The surface that the binder covered on the Peribacillus peptidase M15C domain-containing protein was a mixture of loops, strands and helices. Aromatic and aliphatic side chains lay among acidic ones, and exposed stretches of backbone offered hydrogen-bonding partners.

Target sequence: MTVKLKTLLDRSEKNMGSGIHPVVKESALEMVKRAYQEGIFVQISAGYRSMEEQAKLYGQGRLGYIYDGKNYSDLSKPRVTNAMPGQSYHNYGLAIDYFIVSDDGKNAVWTVDAKWKRVAAIGKSLGFAWGGDWSSLKDYPHLDMTGGLTYSQLKAGTKPRLISKVNGTTPPATQVESDVIIKDTPAKDSGNQTIKSIQRTLNSRYNAKIDVDGYYIMFLIQKKL

The starting design was an 88-residue helical minibinder: MSIFEEIKTSLLKRKEYFEEYLLLKKVKTLGKDIKLTPEQEKRYDELKEAFKKYFSKVFEQVAKKGGNEEDGMDFVKAAVAEAALALN

Folding the sequences together gives this model.
Amino acid sequence: MTVKLKTLLDRSEKNMGSGIHPVVKESALEMVKRAYQEGIFVQISAGYRSMEEQAKLYGQGRLGYIYDGKNYSDLSKPRVTNAMPGQSYHNYGLAIDYFIVSDDGKNAVWTVDAKWKRVAAIGKSLGFAWGGDWSSLKDYPHLDMTGGLTYSQLKAGTKPRLISKVNGTTPPATQVESDVIIKDTPAKDSGNQTIKSIQRTLNSRYNAKIDVDGYYIMFLIQKKL
Amino acid sequence: MSIFEEIKTSLLKRKEYFEEYLLLKKVKTLGKDIKLTPEQEKRYDELKEAFKKYFSKVFEQVAKKGGNEEDGMDFVKAAVAEAALALN
């Protein structure tokens, strides 16, 4: 039995959460719809993640991790992220993770193939940047719409101005218009912040002259060849 | 060739396998209503064990070199330790 579009849309909306940016949500659901029309079954499995949720995830597989006065350490669970709270575009509702699913909607299609690239092409036409396009270690499920903002700007409360490409809809002015005159400094930041800190230390202390992009250091050396 | 360059070259040869491992891991941790098939679970376990063994060998090579730091060995030690922790 083939999975219904409504099932994929309902799962995707629930998984994105209420903290997802409205343009990101609209665009992600449109991507699921367009993929379905082509016979490709897509589920969004992650979207908004609060700072507290991020702390909980970061604390898995770590000892002594305290955030905002609470201990989130949990050595009984595997490490699943190297991003601390505020170091993920998911914390700002600007990133999603998608998967291609089997015809019955129960299993992931794990081989990167033409379908993954086709869904990514649909997502890019809607304004997403794709983790499969990274020159370093690729993250095929990852899509983001950052508006060119860095984590620093987002932490400071700067709001991205995102423009919907679904129907030419402009985001509501009250959400984007205030004094957000952010110069066009792109923030293509999907890497792990702990690794970035190590990379910065290696550059400043050891003059390593490597890119600070938050991928595993061994694979990041590849970019400088 | 320095041990740093040998390790770097060896890691680059394994890039696509590590990307496959991370994709499978992402389904397991963030898949929600989606599950790996038994074949995909077996593949995940195989990749995880292969990388655990590989990084253990890299740790041994780095430890044998000692604390000399001029070829970026502290960089390699930090990178290998971080990768090994991420695999747990």

Nothing here was measured, and all structures and binding effects are computational predictions. Each mutant was built on the incumbent, the best design up to that point, and compared with it.

The first mutant, L30D/E82N, was predicted to be deleterious. Binder L30 in helix 2 had grazed target S45, R49, D97 and F99, and E82 in helix 4 had been only marginally engaged. The mutant could not be placed reliably. An aspartate near target D97 may have been repelled, but the two mutations were not separated.

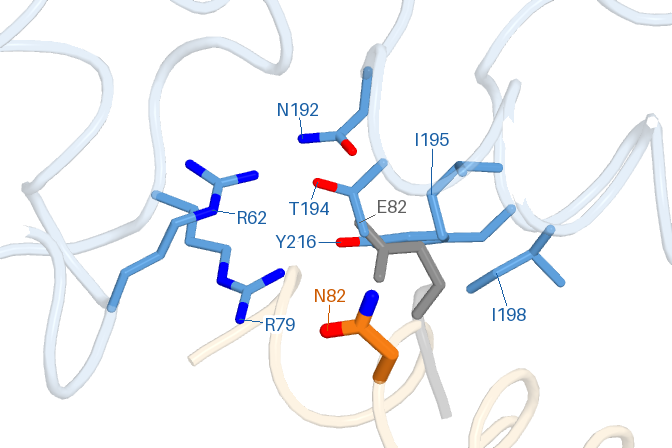
E82N near target R62, R79, I195 and Y216, with the old side chain gray, the new one orange and target residues blue. In every panel, a dashed line is a polar contact in that particular model; the text counts only contacts that most of the models share.

The calculation disfavored F18E. The binder's phenylalanine in helix 2 had rested against target L137, and with glutamate the binding mode became uncertain. A charge was probably a poor substitute for nonpolar cover over that leucine.

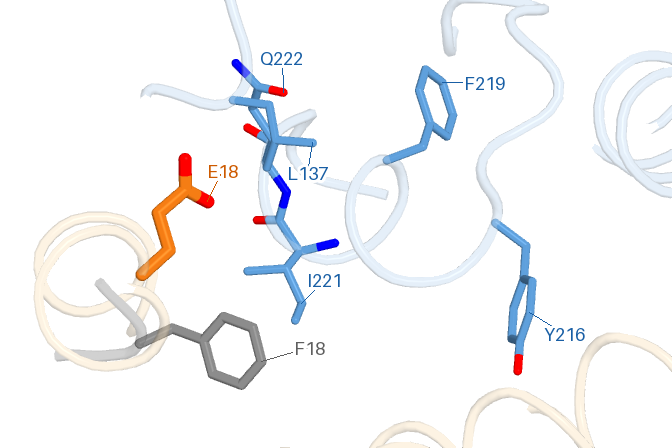
F18E with target L137, Y216 and F219.

E82I was predicted to be neutral, and the starting design remained the incumbent. The binder's glutamate had brushed target N82, I195 and Y216, whereas isoleucine brushed I221 in a shifted pose. Neither side chain appeared to contribute much.

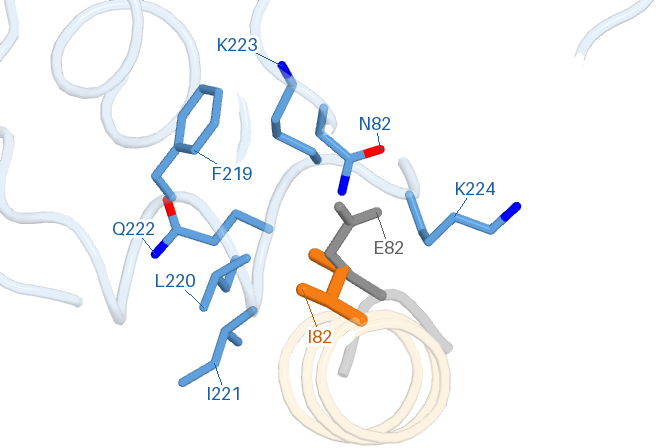
E82I with target N82, I221 and Q222.

A83E, in helix 4, was favored by the calculation and became the incumbent. The alanine had skimmed target M218, and the glutamate made no lasting contact, so its own interactions did not explain the gain. The pose shifted, bringing binder F4 against target L202 and binder L30 against target D97 and F99, while binder G31 and K32 lost contacts with target S45.

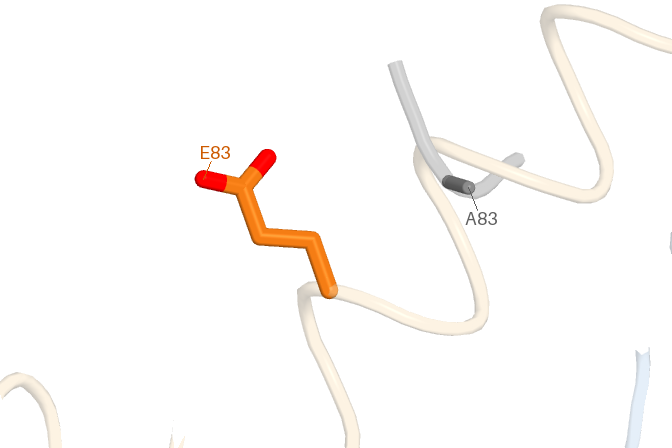
A83E, with the old binder overlaid on the new pose and no target residue near enough to draw.

K26S/D71Q was predicted to be strongly deleterious. Binder K26 in helix 2 had formed salt bridges with target D97 and D139 while lying against F99 and P141, and binder D71 in helix 4 had paired with target R205. Both mutations removed a charge, and no dependable pose remained. Either loss could have been responsible.

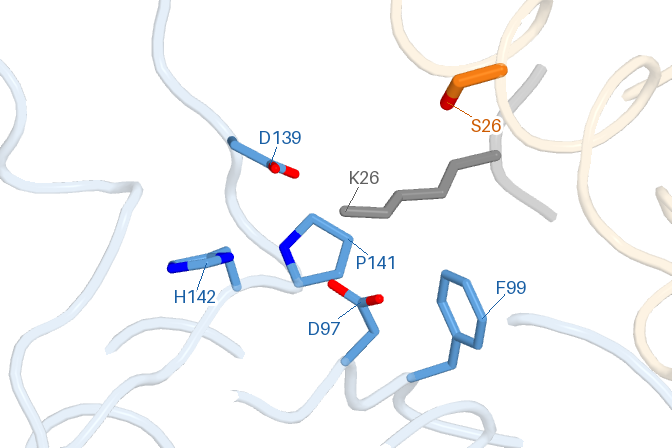
K26S overlaid on the earlier design's pose, with target D97, F99, D139 and P141.

The calculation weighed heavily against K32L. In the binder loop after helix 2, the lysine had touched target N15 and hydrogen-bonded to the backbone of S45. The leucine mutant had no well-defined placement, plausibly because a branched hydrocarbon could not supply that bond at this polar site.

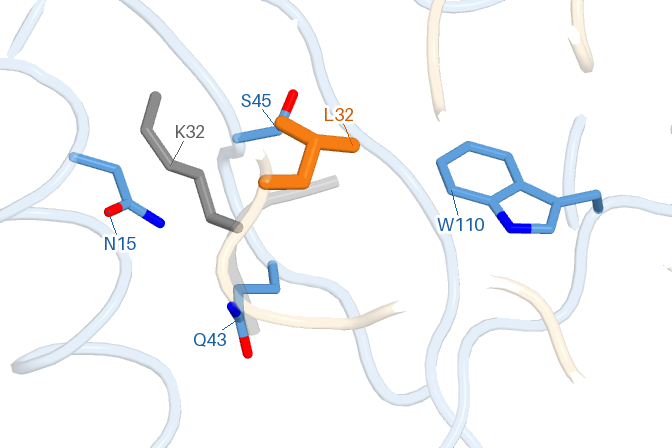
K32L with target N15, Q43 and S45.

For L11P/R14F, both in helix 2, the prediction was neutral, and the incumbent stayed. Binder L11 had lain against target I217, M218 and F219, with R14 only skirting that segment. In a shifted pose, proline met target Y216 and F219, and phenylalanine also met Y216. Binder Y54 and F55 gained contacts while F4, A81 and E82 lost some, so gains and losses may have cancelled.

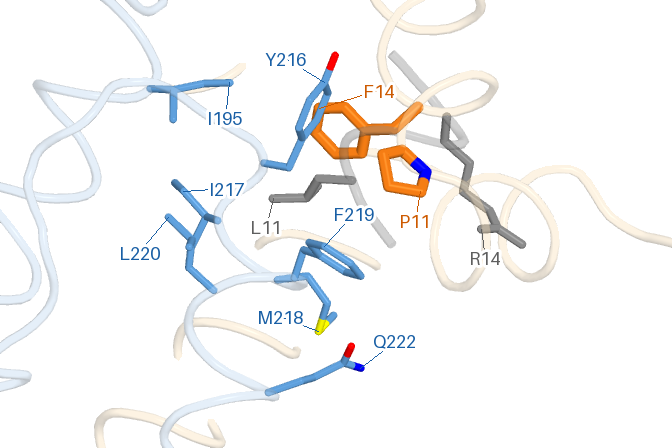
L11P/R14F with target Y216, I217, M218 and F219.

A81Y/L85Q, in helix 4, was predicted to be beneficial and was carried forward. Tyrosine kept the alanine's backbone hydrogen bond to target N82 and its contact with I195, and added packing against N82 and N192. Binder position 85 stayed peripheral as either leucine or glutamine. Elsewhere, binder E20 and R43 engaged target W110. The larger side chain at 81 was a plausible contributor, although neither mutation was tested alone.

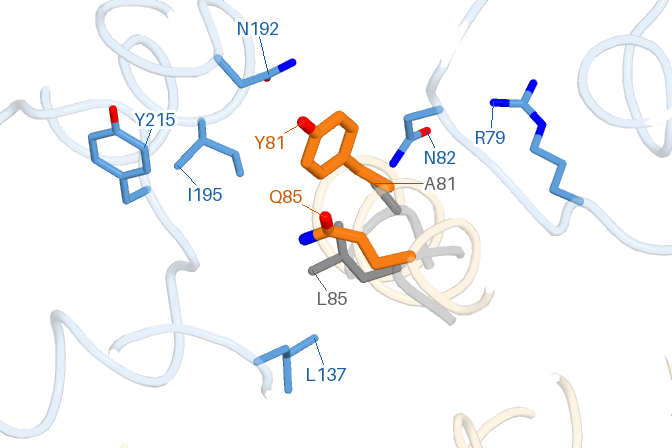
A81Y/L85Q with target N82, L137, N192 and I195.

Y81F was disfavored by the calculation. Phenylalanine retained the contacts with target N82 but no longer reached N192 or I195. The pose moved, and binder E20 and R43 lost their packing against target W110. Only a hydroxyl had been removed, which suggested that the ring's polar tip mattered, though no hydrogen bond from it was seen.

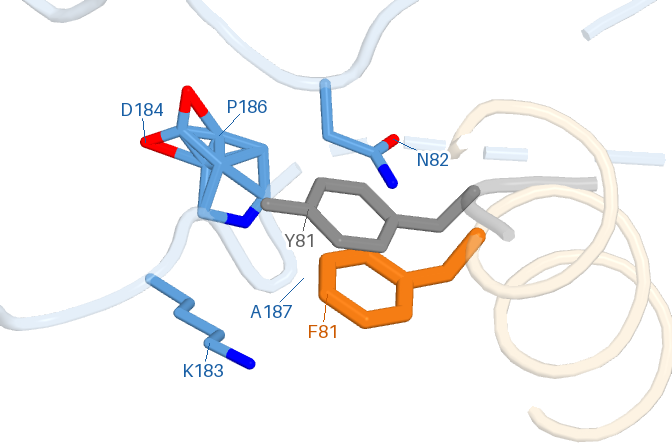
Y81F, with the old binder overlaid on the new pose, near target N82, K183 and D184.

A large deleterious effect was predicted for F75L/Y81K. In helix 4, leucine preserved binder F75's contact with target L202 and added I198. Lysine kept the backbone bond to target N82 but lost all of the tyrosine's packing, and the pose changed. This fitted a preference for tyrosine at 81, without excluding a cost from F75L.

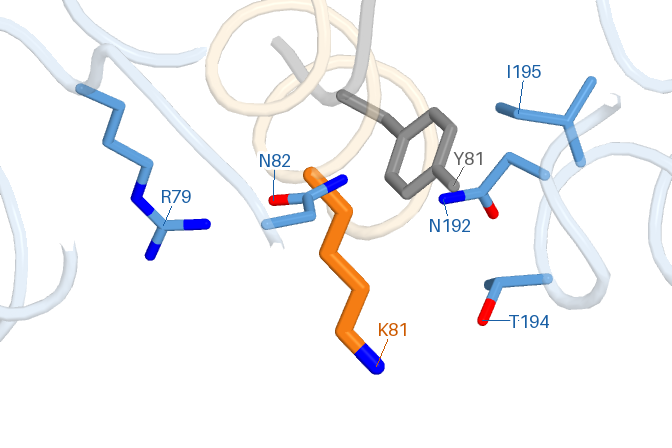
Y81K with target N82, N192 and I195.

A86N was strongly disfavored. Near the end of helix 4, the binder's alanine had shared a backbone hydrogen bond with target V80, whereas asparagine only grazed V80 and D139. As the pose shifted, binder E20 and R43 also let go of target W110. The larger side chain may have prevented the two backbones from approaching.

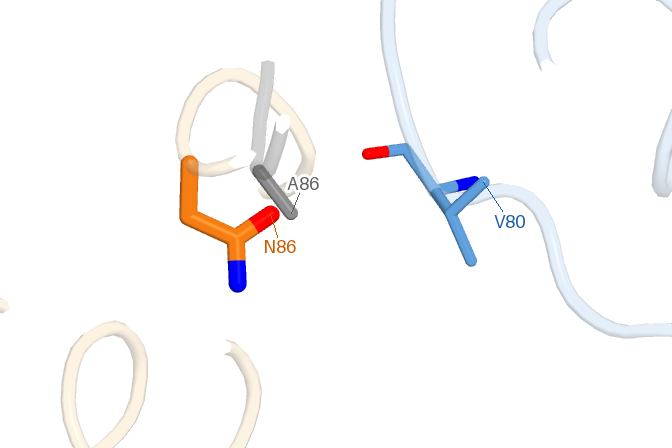
A86N with target V80.

K26E, too, was predicted to be highly deleterious. It put a negative charge where the binder's lysine had bridged target D97 and D139, and no credible binding mode was found. Lost salt bridges and charge repulsion were the likely causes, consistent with the earlier serine-containing mutant.

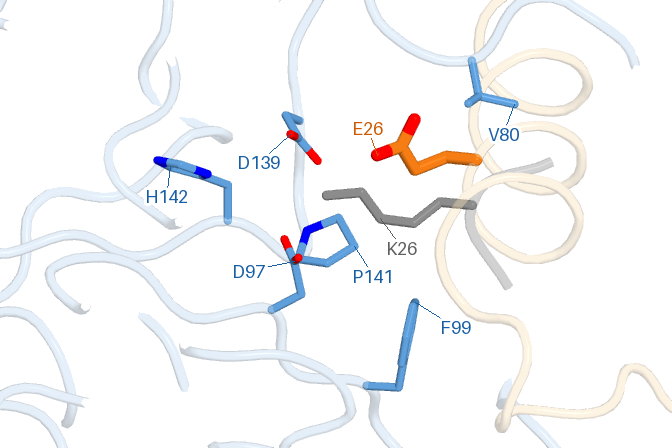
K26E overlaid on the earlier design's pose, with target D97, F99, D139 and H142.

The calculation favored K57P, which became the incumbent. The lysine in binder helix 3 had no persistent target contact, and proline only skimmed target M218. In the shifted pose, binder L23 gained target W116, binder T29 gained target P78, and binder G31 recovered its backbone bond to target S45, while binder Y81 left target N82. Proline may have acted indirectly by reshaping its helix, but its own contact did not account for the result.

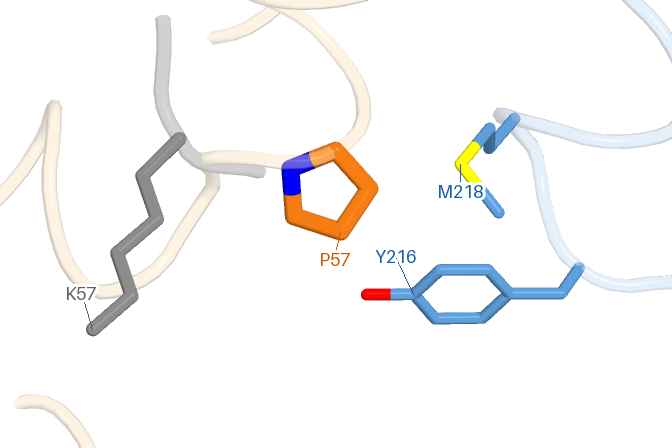
K57P, with the old binder overlaid on the new pose, beside target Y216 and M218.

F18M came out neutral in the calculation and was not kept. Methionine covered target L137 as phenylalanine had. Taken with F18E, this suggested that the position needed nonpolar bulk but not necessarily a ring.

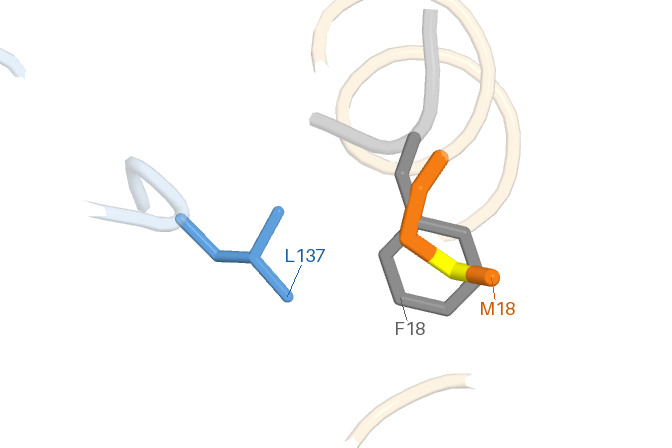
F18M with target L137.

K25M/V27I, in helix 2, was predicted to be beneficial and was adopted. Methionine gave up the lysine's hydrogen bond to the backbone of target R79, but kept contact with P78 and added V80. Isoleucine retained the valine's contacts with target F99 and A108 and extended to W110. Binder K26 lost its contact with target F99, and binder R43 its contact with target W110. Broader nonpolar coverage probably helped, though the credit could not be divided between the mutations.

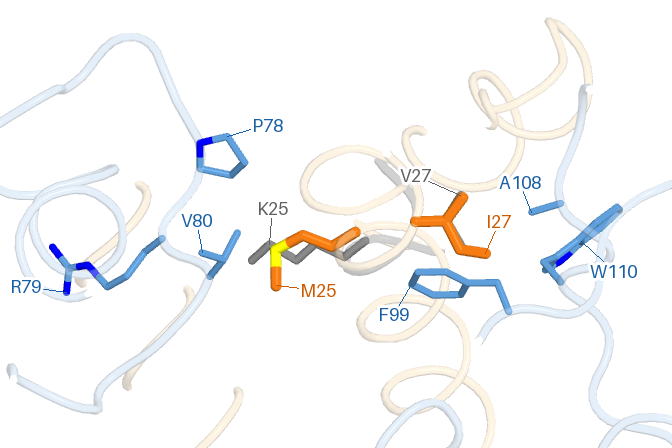
K25M/V27I with target P78, V80, F99, A108 and W110.

The best design overall combined K25M, V27I, K57P, A81Y, A83E and L85Q. The calculation favored it over the start by a wide margin, and its interface was modelled with confidence.

Final sequence: MSIFEEIKTSLLKRKEYFEEYLLLMKIKTLGKDIKLTPEQEKRYDELKEAFKKYFSPVFEQVAKKGGNEEDGMDFVKAAVYEEAQALN

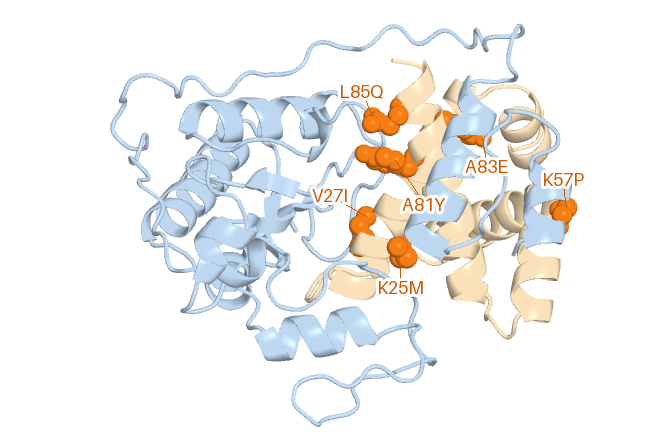
The final complex, with the target pale blue, the binder pale orange and side chains differing from the start as orange spheres.

The predictions favored an interface centered on binder helix 2 and the loop after it. Binder K26 supplied a positive charge to target D97 and D139, with nonpolar side chains around it: F18 or M18 on target L137, M25 on target P78 and V80, and L23 and I27 across the target patch of F99, W110, W116 and P141. In the binder loop, lysine was preferred to leucine at 32, beside target N15 and S45, while G31 and K35 made backbone hydrogen bonds and I34 covered target F99 and V101.

In binder helix 4, tyrosine was the preferred residue at 81 and alanine at 86, although both were tested before the pose moved and Y81 settled against target S136 and L137. The final model also paired binder D71 and D74 with target R79 and set binder F75 against target L202, Y206 and L225. P57 and E83 were favored despite little direct contact when introduced, so they may not transfer to another scaffold. The calculations argued against an acid at binder position 18 or 26, leucine at 32, phenylalanine at 81 and asparagine at 86, and, less certainly because they were tested only in pairs, against L30D, K26S, D71Q and Y81K.